Designing an antibody Fv against a TIGR02450 family Trp-rich protein

The target is a TIGR02450 family Trp-rich protein, or possibly one domain of it: MNRLNPRKLLLSKWTAAHPQRREKHFLVTELFCDEEGTVLDIELQAVLTRRCQRLSWQTLQNDSEWRMGWR

The starting Fv, numbered sequentially along each chain, is: VH: QVQLVQSGGGLVQPGGSLRVSCAASGFPFRIFVMDWVRQAPGKGFEWVGRSYLLRGRDTTEYAASVRGRFTISRHTSEDLLYLELNTVKTEDTAVYFCARGIGFDEFEPDRGVLFDIWGQGTMVTVSS VL: DIQMTQSPSSVSASVGDRVIITCRASQGISDELAWYQQKPGRAPRLLIYDASDLLSGVPSRFSGRGSGTEFTLTINSLQPEDFATYYCQQSDSFPATFGGGTKVEIK

In silico complex, binder last:
């Protein structure tokens, strides 16, 4: 499990361990918070396709699917 | 719109100096490695050098053919990348491209990158 | 530095032809190879990365294959807009190194 501080995820670089749609390298481009300032979701952009998806920030904790950095 | 727009260039005498600029827009410039790559007339590409931030500080690397003569720098708050060519030689005549590198890990800088966004190129001619 | 050798240096072809371009690396680079298209007076355009993965917006008539030291770019049913020079580039190790290019021109 990746140990993450969700407040520090903005502009972090990620690599899919099992690329789908030929998308390997990703960037966190936005954080989505509740009214209390708690981070709930992120916007994750596939850098080469520019496709964005909105995910729970905890999705990146799964180290079998997500590696920190562009590897 | 993600783009790199270049400016500068032109004619310079051997031993002279020249600056080429590259303006980034549409992406978070400070977190991307940026390379300079040149193409001599009728020839292929030669990597020239790179700039990236490591812990907030500019780190640069240069090809042996230009080390000591060329300087790469950033004006990070304005999303500008510079290449300063000094003590130029006729073999420096080329179109100079700035390019955004993908797949770079600043903690493993010996790994390679691919270039998804290129500037339009800037011609530098070194002639007496 | 990893040297990249590209062949042929040029090919004359007609619209509709199948064109195959070969790239060889001086050492193993797994699948870490990119292909670029360049038209005269323009910047290169990334077509393929990791040997076989097409960028979004690249026509499906382009395909890439290979791993290790031997790689090919194939253009099936050449179109008028495909007349250009093609370059391979290894993305395995710093510094970036490029093949010498293959010019695809009208027969």
């Amino acid at each position: 499990m990746n140990r993450l501080n969700p407040r520090k995820l903005l502009l972090s670089k990620w690599t899919a361990a099992h690329p789908q749609r030929r998308e390997k390298h990703f960037l966190v481009t936005e954080l989505f918070c509740d009214e209390e300032g708690t981070v709930l979701d992120i916007e994750l952009q596939a850098v080469l396709t520019r496709r964005c998806q909105r995910l729970s920030w905890q999705t990146l904790q799964n180290d079998s699917e997500w590696r920190m950095g562009w590897r | 719109q993600v783009q790199l727009v270049q400016s500068g260039g032109g004619l310079v005498q051997p031993g002279g100096s020249l600056r080429v600029s590259c303006a980034a827009s549409g992406f978070p410039f400070r977190i991307f490695v940026m390379d300079w790559v040149r193409q001599a007339p009728g020839k292929g590409f030669e990597w020239v050098g790179r700039s990236y931030l490591l812990r907030g500080r500019d780190t640069t690397e240069y090809a042996a053919s230009v080390r000591g003569r060329f300087t790469i720098s950033r004006h990070t708050s304005e999303d500008l990348l510079y290449l300063e060519l000094n003590t130029v030689k006729t073999e420096d005549t080329a179109v100079y491209f700035c390019a955004r590198g993908i797949g770079f890990d600043e903690f493993e800088p010996d790994r390679g990158v691919l270039f998804d966004i290129w500037g339009q190129g800037t011609m530098v001619t070194v002639s007496s | 530095d990893i040297q990249m050798t590209q062949s042929p240096s040029s090919v004359s072809a007609s619209v509709g032809d199948r064109v195959i371009i070969t790239c060889r690396a001086s050492q193993g680079i797994s699948d870490e190879l990119a292909w670029y298209q360049q038209k005269p007076g323009r910047a290169p355009r990334l077509l393929i990365y990791d040997a076989s993965d097409l960028l979004s917006g690249v026509p499906s008539r382009f395909s890439g294959r290979g791993s290790g030291t031997e790689f090919t770019l194939t253009i099936n049913s050449l179109q008028p807009e495909d007349f250009a020079t093609y370059y391979c580039q290894q993305s395995d190790s710093f510094p970036a190194t490029f093949g010498g290019g293959t010019k695809v021109e009208i027969k």

All structures and binding outcomes here come from computation, and none has been measured.

What happens when the starting design takes heavy-chain Ile31→Val + Leu114→Ile?

Prediction: The variant ranks higher and becomes the template for further mutations. In CDR-H1, the smaller Val31 keeps its contact with target Leu11 and its backbone hydrogen bond to Lys13, but stops packing against Lys13 and Leu27. In CDR-H3, Ile114 meets target Leu48 as leucine does, while Arg111 loses contact with target Arg71. Separating those positive charges may help, though neither mutation can be credited alone.

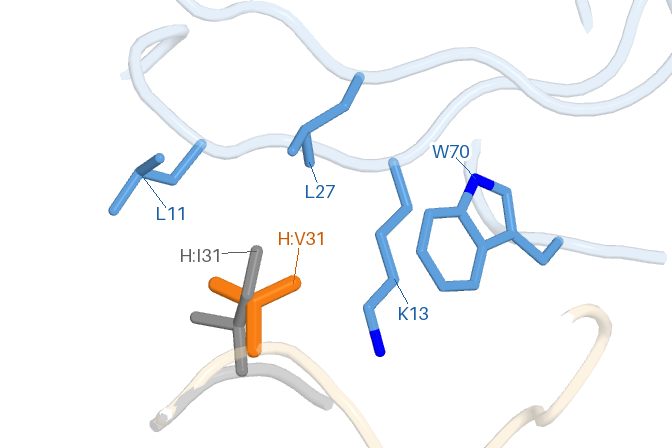
Heavy-chain Ile31→Val, with the old side chain gray, the new one orange, and target Leu11, Lys13, Leu27 and Trp70 blue. These views use one predicted model apiece and draw its polar contacts as dashes; the text follows the consensus of the predictions, so the two can differ.

How does the template respond to heavy-chain Ile102→Met + Asp105→Ile + light-chain Asp53→Gln?

Prediction: It ranks far lower, and no reliable bound structure emerges. In the template, Ile102 of CDR-H3 rests against target Val47 and Leu48, Asp105 grazes target Trp70, and Asp53 of CDR-L2 forms a salt bridge with target Arg22. Neutral glutamine cannot keep that bridge, and flexible methionine may fit the hydrophobic patch less well.

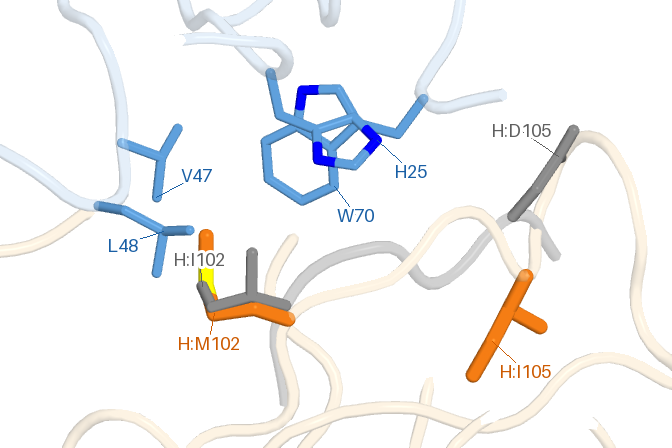
Heavy-chain Ile102→Met + Asp105→Ile, overlaid on the template's pose near target Val47, Leu48 and Trp70.

What about heavy-chain Val31→Asp + light-chain Asp53→Glu + Leu55→Trp?

Prediction: These mutations are expected to impair binding severely, and the Fv cannot be placed with confidence. Aspartate would put a charge where Val31 touches nonpolar target Leu11, and tryptophan could crowd the spot where Leu55 meets target Leu48. Glutamate preserves the charge facing target Arg22, but its own effect is hidden.

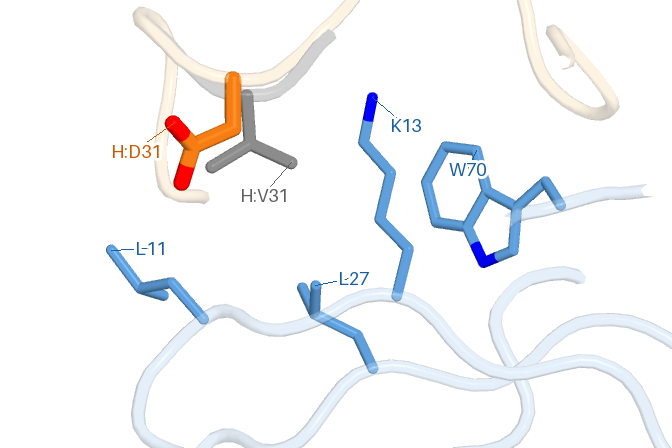
Heavy-chain Val31→Asp, overlaid on the template's pose beside target Leu11, Lys13 and Leu27.

Where does heavy-chain Phe32→His + Ile102→Thr + light-chain Asp53→Ser rank?

Prediction: Far below the template. Phe32 in CDR-H1 spans target Leu27, Val47 and Trp70, whereas histidine reaches only Trp70. Thr102 keeps target Leu48 but loses Val47, and Ser53 trades the salt bridge to target Arg22 for a hydrogen bond. The more polar heavy-chain residues appear to cover the hydrophobic surface poorly.

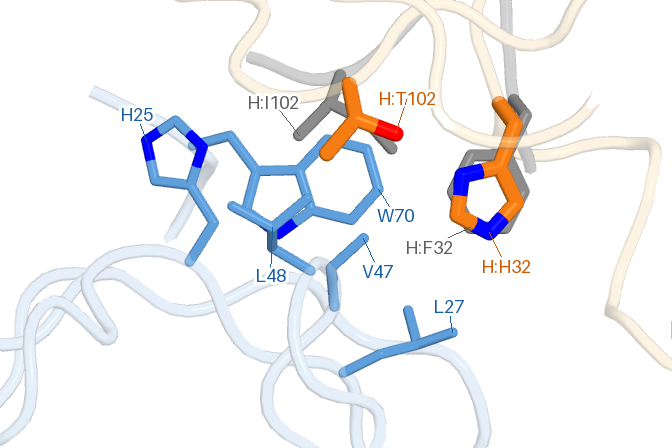
Heavy-chain Phe32→His + Ile102→Thr with target Leu27, Val47, Leu48 and Trp70.

What follows from heavy-chain Phe104→Ile + light-chain Asp53→Asn?

Prediction: The variant is inferior by the score. Either residue at 104 only brushes target Lys13 and Trp70. Asn53 still lies against target Arg22 but forms no salt bridge, suggesting that charge matters here as well as shape. Heavy-chain Ile102 also loses contact with target Leu48.

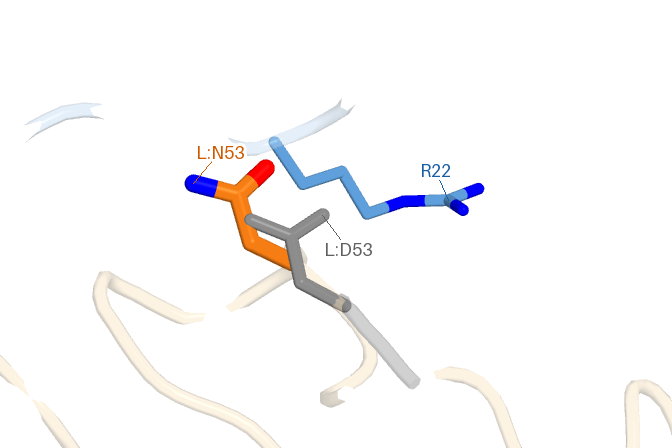
Light-chain Asp53→Asn beside target Arg22.

How does CDR-H3 take heavy-chain Arg100→Phe + Ile102→Leu + Ile117→Phe?

Prediction: The combination is predicted to be highly damaging, leaving the binding geometry uncertain. In the template, Arg100 and Ile117 merely skim target Val47 and Arg50, respectively. Aromatic rings at the base of the loop might distort it, and leucine's different branching may alter the fit against target Val47 and Leu48.

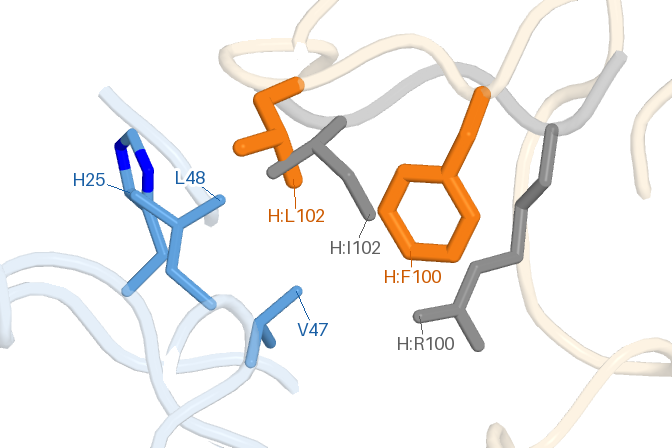
Heavy-chain Arg100→Phe + Ile102→Leu near target His25, Val47 and Leu48.

What is the effect of heavy-chain Ile102→Arg + Phe104→Leu?

Prediction: This pair ranks much worse and yields no dependable model of the complex. Since Phe104 has only glancing contacts, the likelier cause is a long, charged arginine where isoleucine covers target Val47 and Leu48.

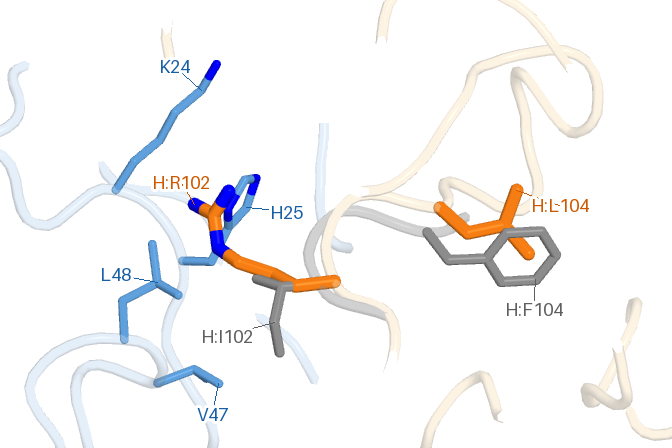
Heavy-chain Ile102→Arg + Phe104→Leu, superposed on the template's pose by target Lys24, His25, Val47 and Leu48.

How does heavy-chain Asp116→Ala + light-chain Tyr49→Phe compare?

Prediction: It is greatly inferior by the score, with no trustworthy placement on the target. Both original residues contact target Leu48, and Tyr49, a framework residue, also hydrogen-bonds to the backbone of target Arg22. Phenylalanine lacks the hydroxyl for such a bond and alanine has less reach than aspartate, so either could contribute.

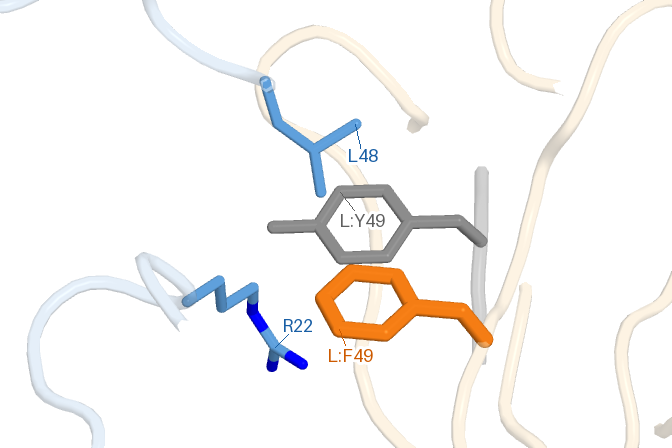
Light-chain Tyr49→Phe with target Arg22 and Leu48.

What comes of heavy-chain Phe32→Thr + Gly103→Asn + light-chain Ser52→Tyr?

Prediction: Binding is predicted to be strongly impaired, and the bound arrangement is unresolved. Threonine is probably too small to replace the ring spanning target Leu27, Val47 and Trp70. The other mutations add bulk where Gly103 grazes target His25 and Trp70 and where Ser52 grazes target Arg22.

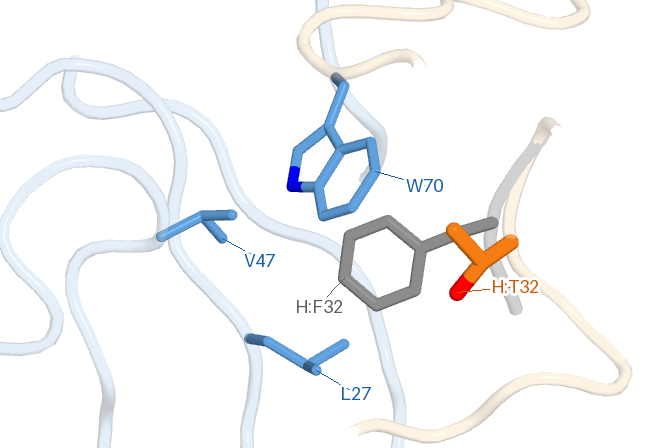
Heavy-chain Phe32→Thr, set onto the template's pose among target Leu27, Val47 and Trp70.

And heavy-chain Val31→Thr + Asp116→Ala?

Prediction: The variant ranks far lower, without a convincing docked structure. Threonine resembles valine in shape but brings a hydroxyl toward target Leu11, while alanine shortens a side chain touching target Leu48. Both variants carrying Ala116 fall steeply, which casts suspicion on it without isolating it.

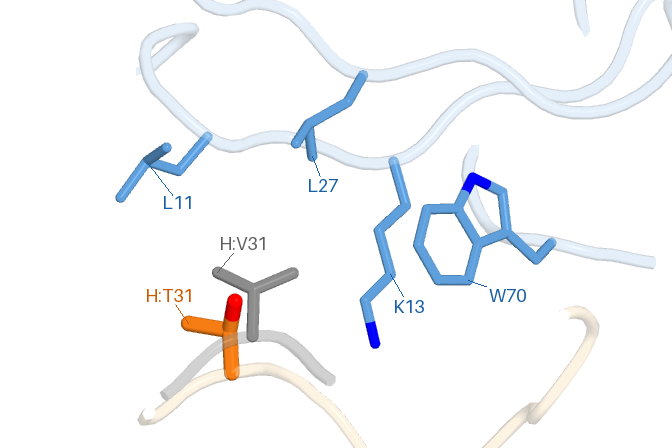
Heavy-chain Val31→Thr, overlaid on the template's pose near target Leu11, Lys13 and Leu27.

What do heavy-chain Gly103→Ser + Phe104→Pro + Ile117→Val do together?

Prediction: They rank worse. Ser103 loses a faint contact with target His25, Pro104 brushes target Arg71 in place of Lys13, and Val117 no longer reaches target Arg50. Such marginal contacts explain little, though replacing glycine and adding proline may restrict the shape of CDR-H3.

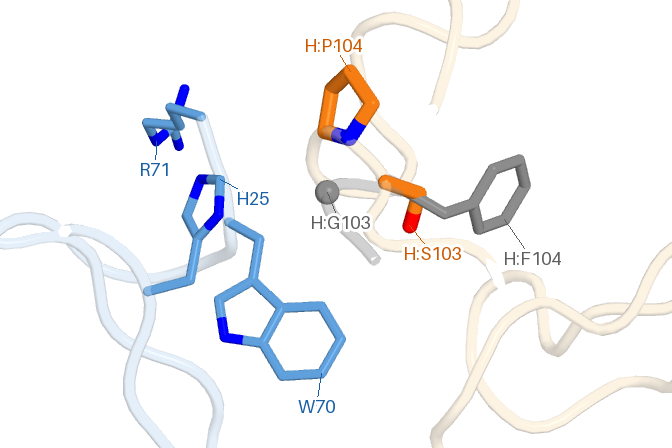
Heavy-chain Gly103→Ser + Phe104→Pro with target His25, Trp70 and Arg71.

How does heavy-chain Tyr52→Ala + Ile102→Val + Glu108→Asp fare?

Prediction: It is superior by the score, and all three mutations pass into the template. Val102 retains target Val47 and Leu48, consistent with a site that suits nonpolar, beta-branched side chains. Positions 52 and 108 have no stable target contact before or after, but heavy-chain Val31 gains packing against target Leu27 and Trp70. The Fv may settle more snugly, although the responsible mutation is unknown.

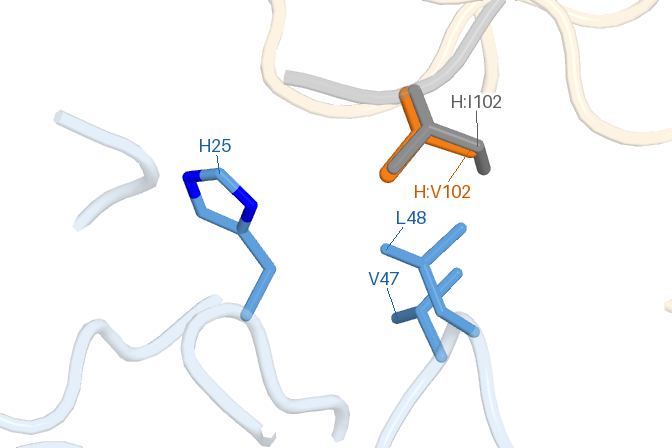
Heavy-chain Ile102→Val beside target His25, Val47 and Leu48.

What does this template make of heavy-chain Gly103→Ser + Ile117→Phe + light-chain Asp53→Thr?

Prediction: The set is predicted to be very damaging. Positions 103 and 117 keep their light contacts, while Thr53 replaces the salt bridge to target Arg22 with a hydrogen bond, and heavy-chain Val31 loses target Trp70. New contacts, including a salt bridge from heavy-chain Glu106 to target Lys13, apparently do not compensate.

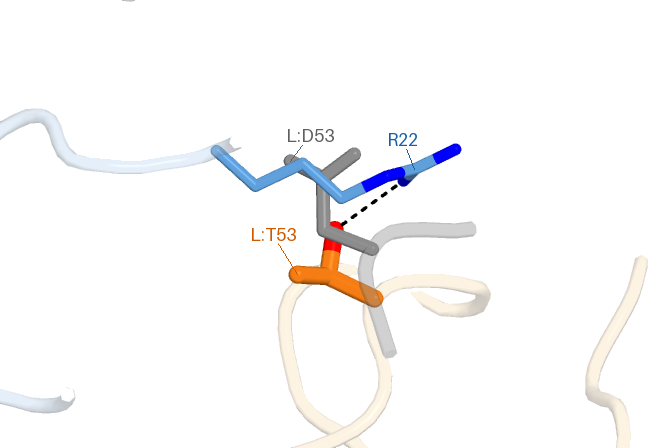
Light-chain Asp53→Thr next to target Arg22.

Where does heavy-chain Gly103→Ile + light-chain Tyr49→Gln land?

Prediction: It ranks much lower. Ile103 packs against target His25, which glycine only grazes, but Gln49 loses the hydrogen bond to the target Arg22 backbone and scarcely reaches Leu48. Heavy-chain Val31 also stops packing against target Lys13. These losses seem to outweigh the gain.

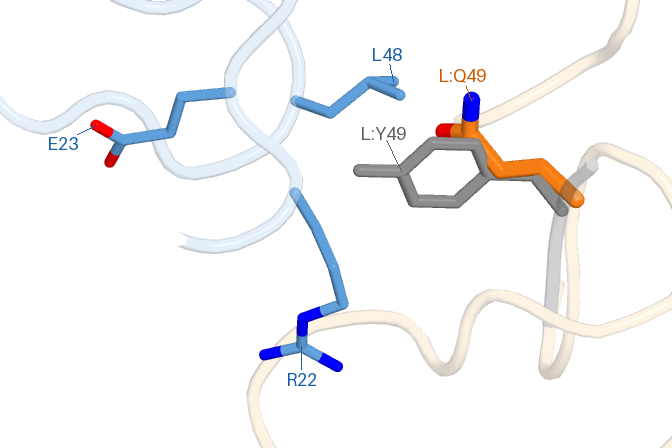
Light-chain Tyr49→Gln with target Arg22, Glu23 and Leu48.

What happens with heavy-chain Leu53→Lys + Gly101→Ala?

Prediction: The pair is expected to impair binding. Neither position, in CDR-H2 and CDR-H3 respectively, holds a lasting target contact before or after, so the effect is presumably indirect. Heavy-chain Glu106 gains interactions with target Lys13 and Trp70, but heavy-chain Val31 loses Trp70 and light-chain Tyr49 loses its hydrogen bond to target Arg22.

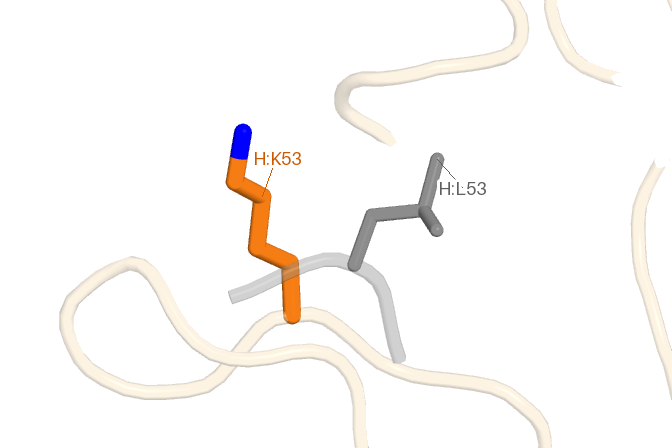
Heavy-chain Leu53→Lys, with no target residue near enough to show.

How does heavy-chain Asp116→Leu + light-chain Tyr49→Ile + Asp50→His rank?

Prediction: Far worse, and the Fv shifts on the target. Leu116 and Ile49 only skim target Leu48, and His50 lacks the aspartate's faint contact with target Lys24. Target Arg22 loses both its hydrogen bond from Tyr49 and its salt bridge with light-chain Asp53. Hydrophobicity alone seems insufficient around Leu48.

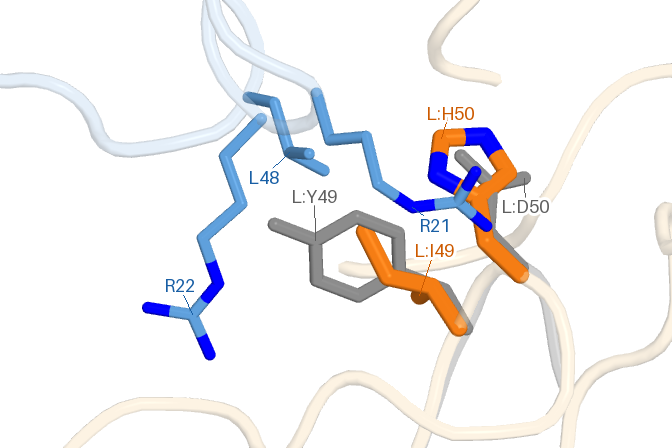
Light-chain Tyr49→Ile + Asp50→His near target Arg21, Arg22 and Leu48, with the template superposed on the variant's pose.

What results from heavy-chain Arg100→Phe + Val102→Phe + light-chain Tyr49→Asp?

Prediction: The variant is far inferior by the score, and its position on the target is undetermined. Phenylalanine may be too bulky for valine's place against target Val47 and Leu48, while Asp49 would set a charge beside Leu48 where the template has an aromatic ring.

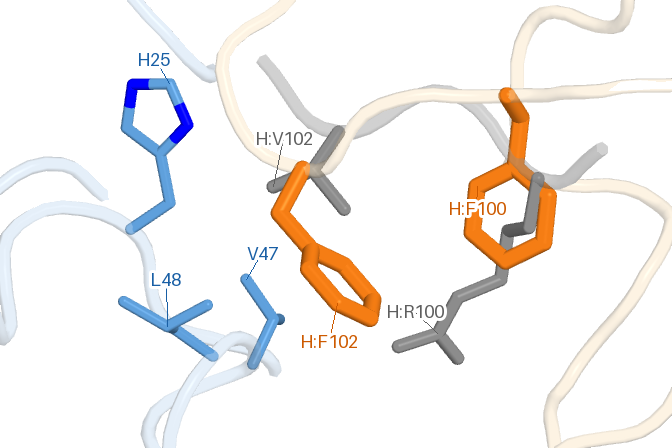
Heavy-chain Arg100→Phe + Val102→Phe by target His25, Val47 and Leu48.

What about heavy-chain Pro28→Gln + Ile114→Val + light-chain Tyr49→Gln?

Prediction: This variant ranks lower. Gln28 keeps proline's contacts with target Leu11 and Leu27, but the shorter Val114 loses target Leu48, and heavy-chain Phe32 loses Leu27. Gln49 touches Leu48 here, yet again lacks the hydrogen bond to target Arg22. Thinner packing and the missing bond plausibly share the blame.

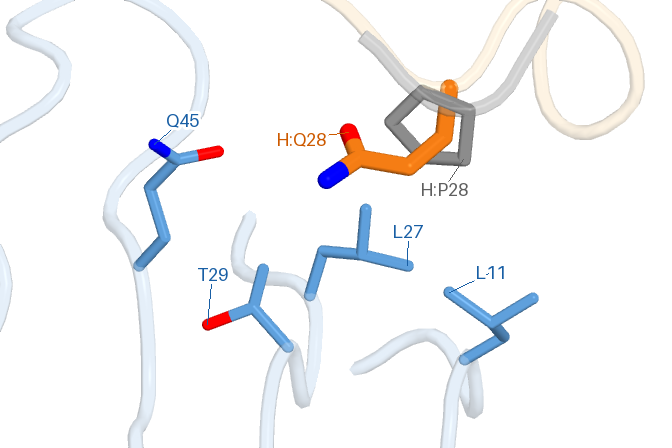
Heavy-chain Pro28→Gln with target Leu11, Leu27, Thr29 and Gln45.

The best design overall carries heavy-chain Ile31→Val + Tyr52→Ala + Ile102→Val + Glu108→Asp + Leu114→Ile, with the light chain unchanged. It ranks far above the start, and its interface is predicted with moderate confidence.

Its sequence is: VH: QVQLVQSGGGLVQPGGSLRVSCAASGFPFRVFVMDWVRQAPGKGFEWVGRSALLRGRDTTEYAASVRGRFTISRHTSEDLLYLELNTVKTEDTAVYFCARGVGFDEFDPDRGVIFDIWGQGTMVTVSS VL: DIQMTQSPSSVSASVGDRVIITCRASQGISDELAWYQQKPGRAPRLLIYDASDLLSGVPSRFSGRGSGTEFTLTINSLQPEDFATYYCQQSDSFPATFGGGTKVEIK

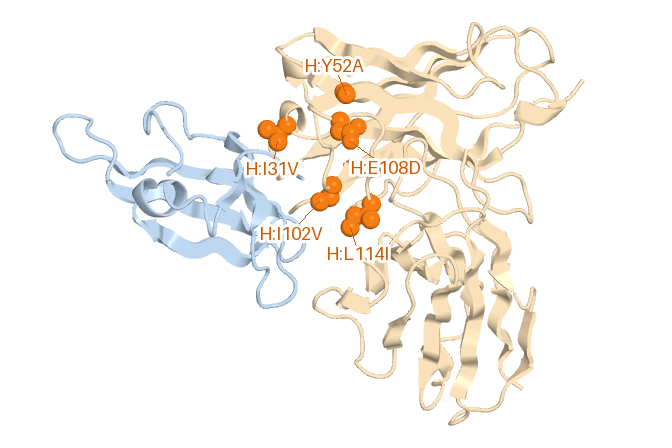
The whole final complex, with the target pale blue, the Fv pale orange, and side chains that differ from the start as orange spheres.

The predictions favor a binder that covers the target's hydrophobic surface with closely fitting side chains. Heavy-chain Pro28, a compact nonpolar Val31 and an aromatic Phe32 together cover target Leu11, Leu27, Val47 and Trp70, while the Val31 backbone hydrogen-bonds to target Lys13. Heavy-chain position 102 appears to need a nonpolar, beta-branched residue against target Val47 and Leu48, with heavy-chain Ile114 and Asp116 also bordering Leu48. At target Arg22, the favored partners are light-chain Asp53 for the salt bridge and light-chain Tyr49, which bonds to the arginine's backbone while resting on Leu48.

Because every variant combines mutations, these preferences are inferences. Within that limit, the predictions favor avoiding polar replacements at heavy-chain 31, 32 and 102, long or bulky ones at 102, and the loss of heavy-chain Asp116, light-chain Tyr49 or light-chain Asp53. They also favor keeping heavy-chain Gly101 and Gly103, and preserving the central contacts over adding new ones at the edge.